A binder for this site has to cover a largely nonpolar surface without offending the charges around it. The target, a tetratricopeptide repeat protein from an unclassified Nostoc, presents helices lined with alanine, valine, leucine and isoleucine, beside an aromatic loop and several acidic side chains. All structures and outcomes here were computed, and none has been tested experimentally.

Target sequence: MQANKQAIAATDKLEDAASESRALLAAKQVISTEATIGFSPTSRILDIASKVLDAKIARGKHNYESAIQLLEKAVALEDTLNYVEPLDWYFPPRESLGAVLLAKGDYREAEKVFRADLKKYPHNGRSLFGLQASLQALGKDQAAQVVKAELETAWKGDEQHLNFEF

Starting binder, an 87-residue minibinder: QLSKKEKILEILQFLIEILQKRLKKSGIKSDKAIESLKNAIEAFKNGDSPDKPLKDAFKFFKNQDSDIWIIFIVFVYLLKALIKLSQ

The two are predicted to dock like this:
């Protein structure tokens, strides 16, 4: 019973993610045909979001290589964005790439990816958590303790200057 | 024959449906957050700023699973694009 519930829930999540990814690609297609919006970061952000969702589907099927390739493409797209444009909103794809590498057991690569994300987003709690886990797996206990303290501070900084600029 | 603005608006409403469906499946009470997203669309239609309803929705969505959070962020960026097209 419990194993069946977990399997059904995992399948539902994959189907929901696939439907959401298709909706994001449809939105991207509508936006990309508009020349004014074509210079907008929205099309690239939708592309990044679609790739992250597709990577979650691949990871749920235990296809780590496909998930990594998708997330590396999402990271490359993020690197084409103006840093001001994603700062207010955002789910950095490096956070997901690090998590997949960590789940695969590639701890050195996971550490590198989480550190790269934290250079751009120093308060990203998900990357701080992933970095801490990677450092612990590598036996770098002192570094993990420093990151743990940073994570506790990031959790307290929940209120930020969110401005949608409407 | 829908204009780009109308197509984006339809997509925004569909994203609300996706979020509502996901939150219902997870057993999460989301009525106020979903209403905030609808209020953001209504503010756009009325020529008002959607900032307040989006801030209200943000307080809820920032604590959700990453894929729900991504859909909310996409909603925000699509609404920004819609407003820009309408100027």
């Amino acid at each position: 019973m419990q194993a069946n519930k977990q399997a059904i829930a995992a399948t539902d999540k994959l189907e929901d993610a696939a439907s959401e990814s298709r909706a994001l690609l449809a939105a991207k297609q509508v936006i990309s045909t508009e020349a004014t919006i074509g210079f907008s970061p929205t099309s690239r952000i939708l592309d990044i979001a679609s790739k992250v969702l597709d990577a979650k589907i691949a990871r749920g099927k235990h296809n780590y290589e496909s998930a990594i390739q998708l997330l590396e493409k999402a990271v490359a797209l993020e690197d084409t964005l103006n840093y001001v444009e994603p700062l207010d909103w955002y789910f950095p794809p490096r956070e997901s790439l690090g998590a997949v590498l960590l789940a695969k057991g590639d701890y050195r690569e996971a550490e590198k990816v989480f550190r790269a994300d934290l250079k751009k987003y120093p308060h990203n709690g998900r990357s701080l958590f992933g970095l801490q886990a990677s450092l612990q797996a590598l036996g770098k206990d002192q570094a993990a303790q420093v990151v743990k303290a940073e994570l506790e501070t990031a959790w307290k900084g929940d209120e930020q200057h969110l401005n949608f600029e409407f | 024959q829908l204009s780009k603005k109308e197509k984006i608006l339809e997509i925004l409403q569909f994203l609300i449906e996706i979020l509502q469906k996901r939150l219902k499946k997870s057993g999460i009470k989301s009525d106020k957050a979903i209403e905030s997203l609808k209020n953001a669309i209504e503010a756009f239609k009325n020529g008002d700023s959607p900032d307040k309803p989006l801030k209200d929705a943000f307080k809820f969505f920032k604590n959700q699973d990453s894929d729900i959070w991504i859909i909310f962020i996409v909603f925000v960026y699509l609404l920004k694009a819609l407003i820009k097209l309408s100027q």

In the starting model, binder helix 1 ran along the target from Asp16 to Thr33, while helix 4 reached from target Leu24 and Leu46 to the loop bearing Trp89 and Phe91. Each step mutated the best design so far.

## Step 1: positions 51 and 55

Asp51→Ser + Lys55→Arg left predicted binding essentially unchanged. Neither helix 3 residue had held a steady contact. Both replacements leaned on target Phe164, and the serine hydrogen-bonded to its backbone, but these additions brought no net benefit. The starting design was kept.

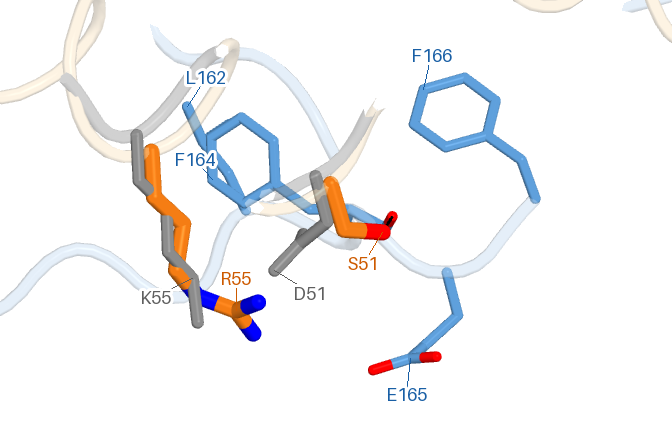
Asp51→Ser + Lys55→Arg near target Phe164 and Glu165, with old side chains in gray, new ones in orange and target residues in blue. The close-ups each come from a single predicted structure, whose polar contacts are dashed; a bond that most other predictions lack is treated as absent in the text.

## Step 2: positions 25 and 73

Lys25→Arg + Ile73→Leu was expected to hurt and was dropped. On helix 1, arginine kept the salt bridge to target Asp16 and added Asp12. On helix 4, leucine rested against target Phe91 where isoleucine had met Trp89. Leaving the tryptophan may have cost more than the new charge pairing returned.

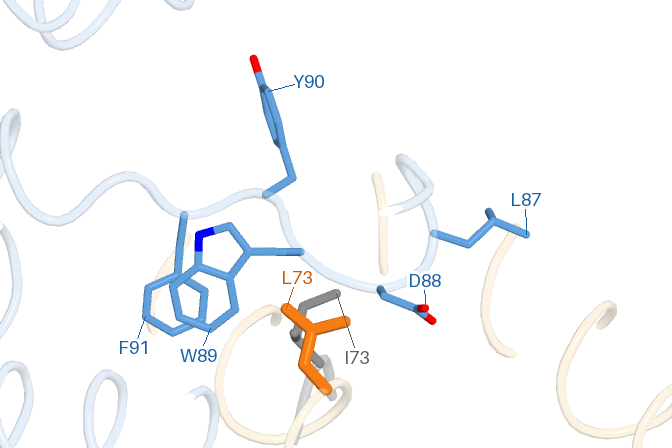
Ile73→Leu beside target Trp89, Tyr90 and Phe91.

## Step 3: positions 77 and 78

Tyr77→Arg + Leu78→Lys was strongly disfavored by the calculation and discarded. In helix 4, the tyrosine had covered target Thr42, Ile45 and Trp89, and the leucine Ala27, Ile31 and Leu46. The variant could not be placed reliably, so its contacts are unknown. Burying positive charges on that greasy surface is a likely obstacle.

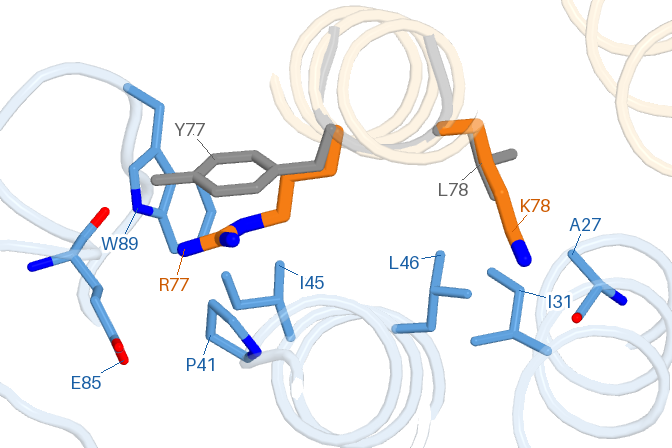
Tyr77→Arg + Leu78→Lys, overlaid on the earlier pose, near target Ile31, Ile45, Leu46 and Trp89.

## Step 4: positions 65 and 73

With Asp65→Ser + Ile73→Arg, the modelled interface deteriorated, and the starting design stayed. Loop residue 65 went from no steady contact to grazing target Asn163. Arg73 stretched along the aromatic loop, hydrogen-bonding to the backbone of target Leu87, Asp88 and Trp89. Those bonds may not have repaid the cost of stripping water from a charged group.

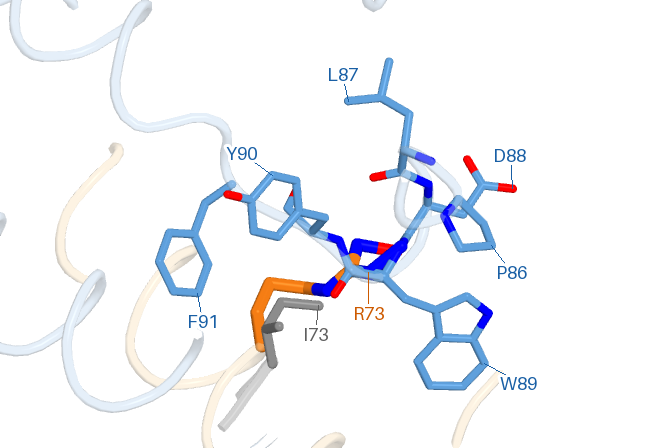
Ile73→Arg along the target loop from Pro86 to Phe91.

## Step 5: positions 51 and 79

Asp51→Lys + Leu79→Ile made no appreciable difference to the prediction and was not retained. Lys51 formed a new salt bridge with target Glu165, while position 79, on helix 4, had no lasting contact before or after. Ion pairs at an interface's edge often add little because water competes for both partners.

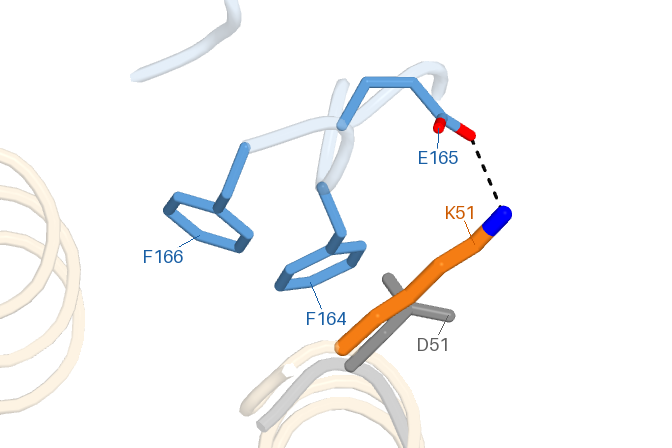
Asp51→Lys near target Phe164, Glu165 and Phe166.

## Step 6: positions 51 and 70

Asp51→Lys + Ile70→Pro was predicted to weaken binding and was set aside. This time Lys51 only brushed target Phe164 and Glu165. Ile70 had lain against target Val52 and Phe91, and proline kept only the latter. Since Lys51 had appeared harmless in step 5, suspicion falls on proline, which also lacks the backbone NH that helix 4 would normally use.

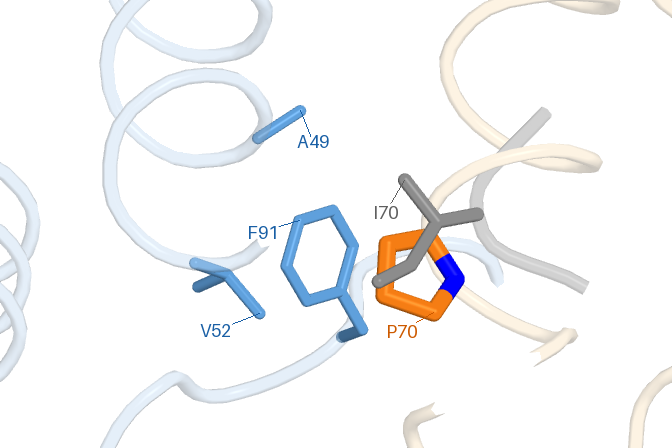
Ile70→Pro beside target Ala49, Val52 and Phe91.

## Step 7: positions 4 and 79

The calculation disfavored Lys4→Arg + Leu79→Trp, so the pair was dropped. On helix 1, position 4 traded its hydrogen bond to target Thr33 for a salt bridge with Glu34, and Trp79 reached target Phe166. The binder shifted, losing packing against target Val30, Asp16 and Glu20. Accommodating the larger side chains may have disturbed the existing fit.

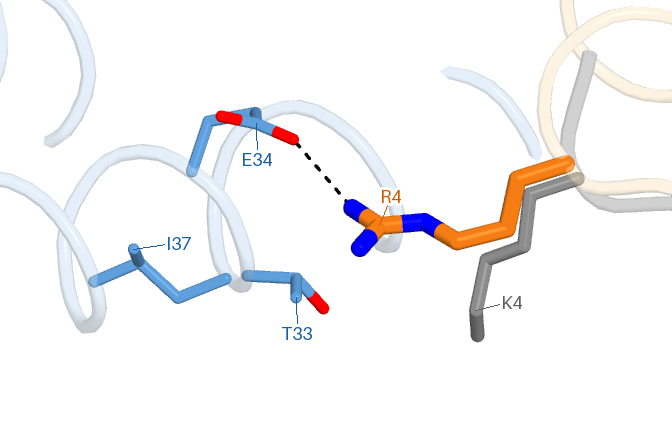
Lys4→Arg near target Thr33, Glu34 and Ile37, with the old binder overlaid on the new pose.

## Step 8: positions 58 and 78

Phe58→Lys + Leu78→Phe was predicted to strengthen binding greatly and became the best design so far. On helix 3, Phe58 had touched target Leu162; lysine instead lay against Trp89 and formed a salt bridge with Asp88. Phe78 kept target Ile31 and Leu46 but left Ala27 as the pose shifted. Lysine plausibly suits its spot, offering a hydrocarbon stem to the ring and a charge to the acid, though neither mutation was tested alone.

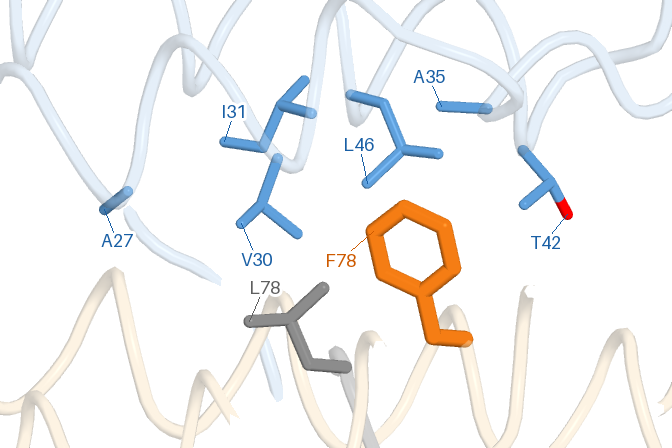
Leu78→Phe among target Ala27, Val30, Ile31 and Leu46.

## Step 9: positions 58 and 65

Lys58→Trp + Asp65→Glu was expected to hurt, leaving the step 8 design in place. Tryptophan spread across target Trp89, Asp158, Glu159 and Leu162, but replaced the Asp88 salt bridge with a backbone hydrogen bond. Residue 65 exchanged an unfavorable neighbor, target Glu165, for a salt bridge with target Lys56. The result suggests that charge matters more than bulk at position 58.

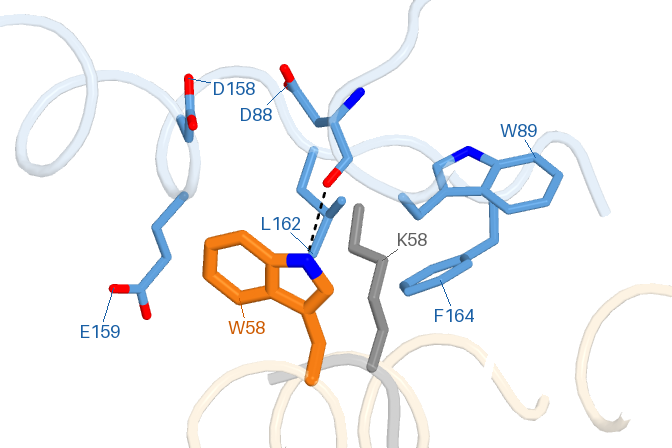
Lys58→Trp near target Asp88, Trp89, Glu159 and Leu162.

## Step 10: positions 14 and 78

The modelled interface improved with Phe14→Leu + Phe78→Leu, and both were carried forward. On helix 1, Leu14 met target Ala23 in place of Ala26 and Val30. The restored Leu78 regained target Ala27, kept Ile31 and left Leu46. Binder Lys4 also engaged target Thr33 and Glu34. Smaller side chains may have let the helices settle better, and the reversal showed that Phe78 was not required.

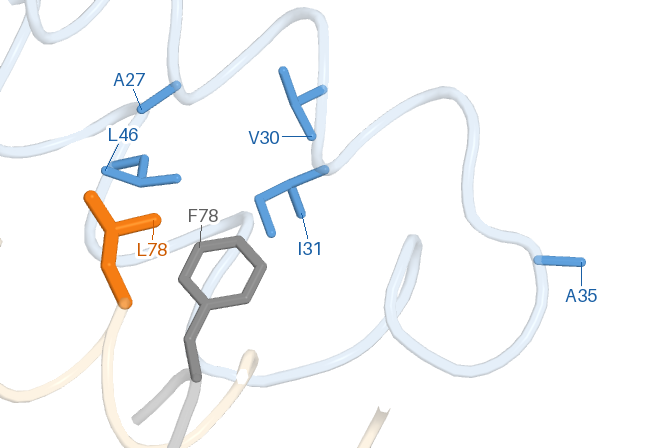
Phe78→Leu among target Ala27, Ile31 and Leu46.

## Step 11: positions 25 and 54

Lys25→Gln + Leu54→Met was predicted to destabilize the complex severely and was discarded. Lys25 had paired with target Asp12 and Asp16, whereas glutamine only hydrogen-bonded to Asp16. Binder Arg22 lost its salt bridge to Asp16 too, although binder Lys21 gained one. Residue 54, on helix 3, remained marginal, so the lost charge is the likelier cause.

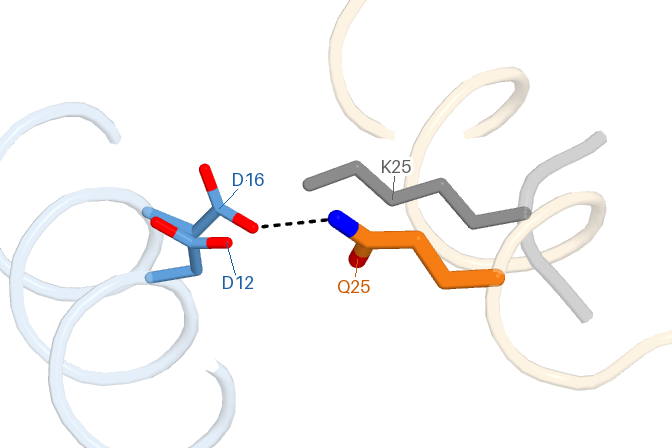
Lys25→Gln opposite target Asp12 and Asp16.

## Step 12: positions 4 and 64

Predicted binding held level with Lys4→Met + Gln64→Met, and the step 10 design stayed. Methionine preserved position 4's contact with target Val30, Thr33 and Glu34 without lysine's polar bonds, hinting that those were dispensable. Loop residue 64 kept its hydrogen bond to target Arg126, which used the binder's backbone.

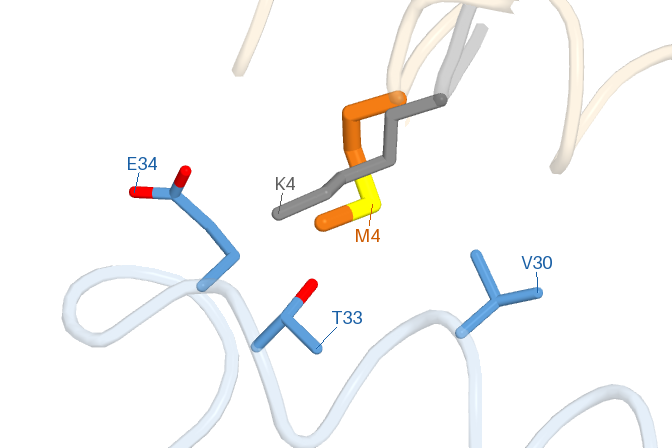
Lys4→Met beside target Val30, Thr33 and Glu34.

## Step 13: positions 54 and 77

Leu54→Phe + Tyr77→Phe was neutral in the calculation and was not adopted. Phe54 made fuller contact with target Trp89 than leucine had. Phe77 still covered target Thr42 and Ile45 but could not hydrogen-bond to Glu85. Unless the changes offset each other, the ring at 77 matters more than its hydroxyl.

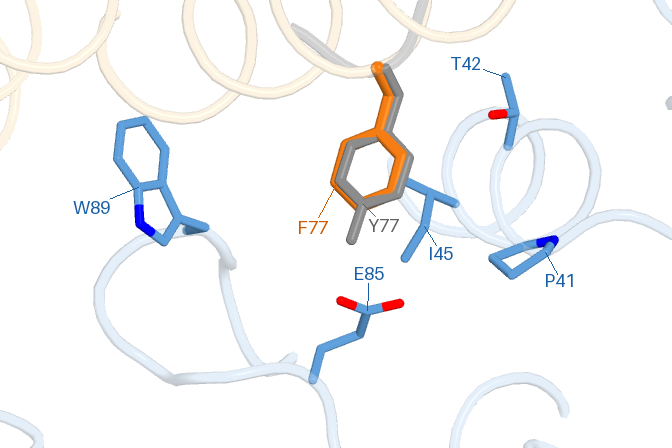
Tyr77→Phe near target Thr42, Ile45 and Glu85.

## Step 14: positions 69 and 78

With Trp69→Gln + Leu78→Phe, the modelled interface deteriorated sharply, and neither was kept. Trp69, on helix 4, had rested against target Asp88 and Trp89 and hydrogen-bonded to the Tyr90 backbone; glutamine touched only Phe91. Phe78 met target Ile31, Thr42 and Leu46 in a shifted pose. Phe78 had been compatible with the gain in step 8, which points toward the missing tryptophan.

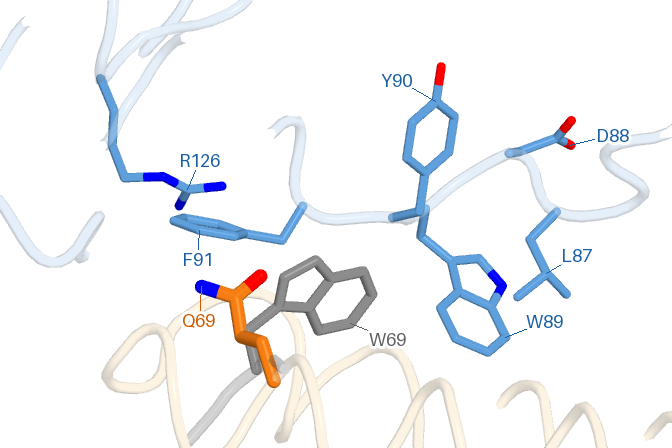
Trp69→Gln near target Asp88, Trp89, Tyr90 and Phe91.

## Step 15: positions 4 and 69

Lys4→Trp + Trp69→Leu was expected to hurt badly and was dropped. Trp4 lay against target Glu34 and Ile37, away from Thr33. Leu69 touched Tyr90 on the target without the hydrogen bond, and binder Lys55 and Lys58 lost hold of target Trp89. Nonpolar character alone seems insufficient at 69, though Trp4 may share the blame.

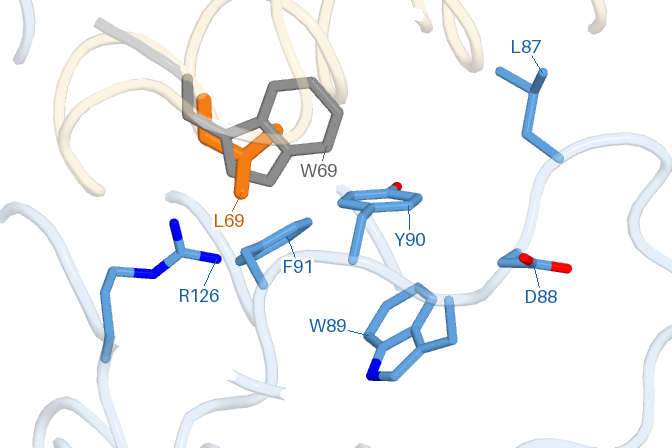
Trp69→Leu near target Asp88, Trp89 and Tyr90.

## Step 16: positions 67 and 81

The calculation strongly disfavored Asp67→Trp + Ala81→Ser, both in helix 4, and they were discarded. Asp67 had formed a salt bridge with target Lys56 despite sitting near Glu20. Tryptophan contacted target Leu24 and Lys56 but lost that pairing, while residue 81 touched the target only lightly either way. The missing charge or the added bulk could be responsible.

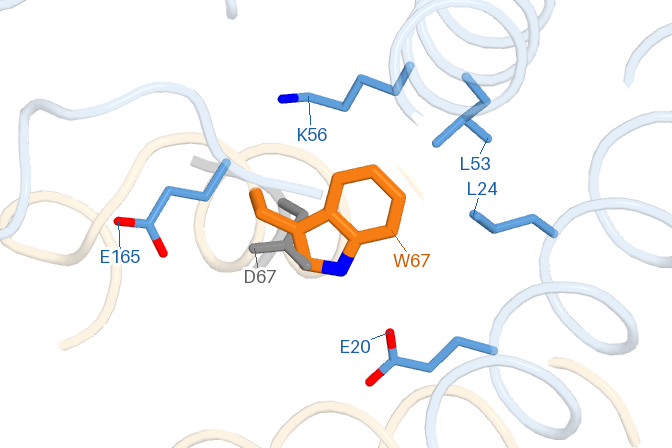
Asp67→Trp among target Glu20, Leu24 and Lys56.

## Step 17: positions 58 and 77

Lys58→Asn + Tyr77→Asn was predicted to weaken binding greatly and was not kept. Asn58 still touched target Trp89 but lost the Asp88 salt bridge. Asn77 retained target Ile45 and found backbone-mediated hydrogen bonds with Thr42 and Trp89. Short amides probably replaced neither the charge nor the ring's broad surface.

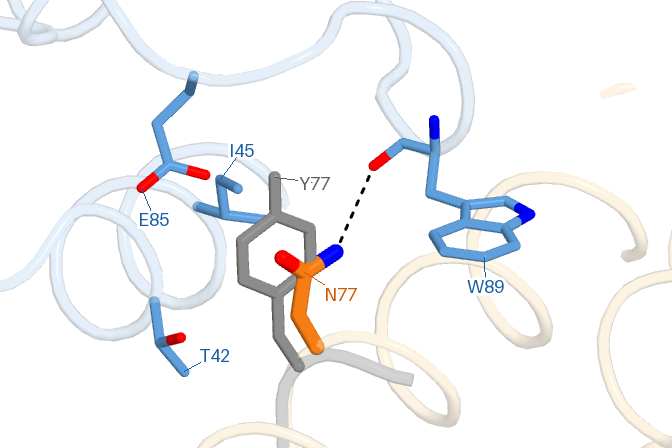
Tyr77→Asn near target Thr42, Ile45, Glu85 and Trp89.

## Step 18: positions 8 and 78

Ile8→Asn + Leu78→Gln was predicted to destabilize the complex markedly and was discarded. On helix 1, residue 8 lost its contact with target Val30, while Gln78 kept Ile31 but left Ala27. The pose shifted, and binder Lys4 lost packing against target Thr33. These hydrocarbon side chains on the target offer amides no hydrogen-bond partners, a likely reason for the loss.

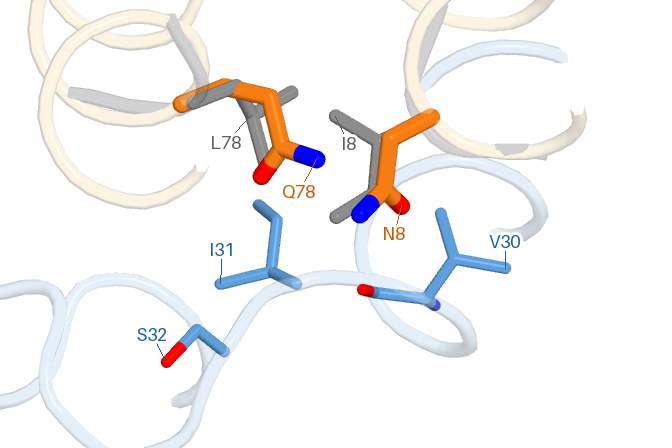
Leu78→Gln + Ile8→Asn near target Val30 and Ile31, with the old binder overlaid on the new pose.

## The resulting design

The step 10 design was the best overall, with a confidently modelled interface and far better predicted binding than the start. Because position 78 returned to leucine, its only net mutations were Phe14→Leu + Phe58→Lys.

Final binder: QLSKKEKILEILQLLIEILQKRLKKSGIKSDKAIESLKNAIEAFKNGDSPDKPLKDAKKFFKNQDSDIWIIFIVFVYLLKALIKLSQ

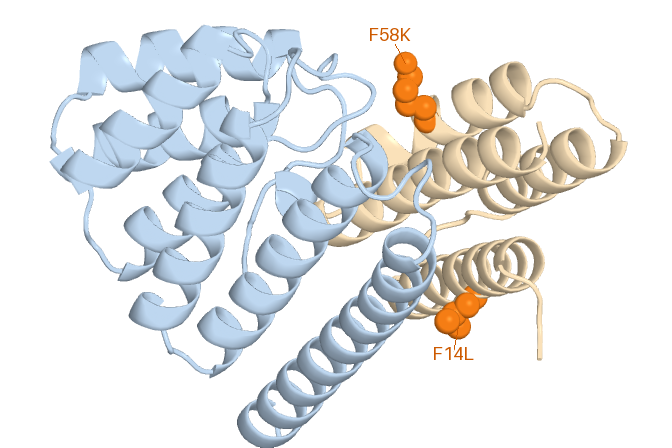
The final complex, with the target in pale blue, the binder in pale orange and side chains that differ from the start as orange spheres.

## What this target wants

The mutations came in pairs, so single-position preferences remain inferences. The predictions favor a nonpolar core, with binder Ile8, Leu14 and Leu78 against the target helix spanning Ala23 to Ile31, and an aromatic ring at 77 over target Thr42 and Ile45. At the target's aromatic loop, they favor binder Trp69, Ile70 and Ile73.

Around that core, they favor matched charges: binder Lys58 by target Asp88 and Trp89, binder Lys25 by target Asp12 and Asp16, and binder Asp67 by target Lys56. Positions 51, 54 and 64 appear more permissive, and position 4 tolerated methionine.

The predictions argue against charged or small polar residues in the core, proline at 70, replacing Trp69, and trading those salt bridges for bulk. Extra contacts alone were a poor guide to a better predicted complex.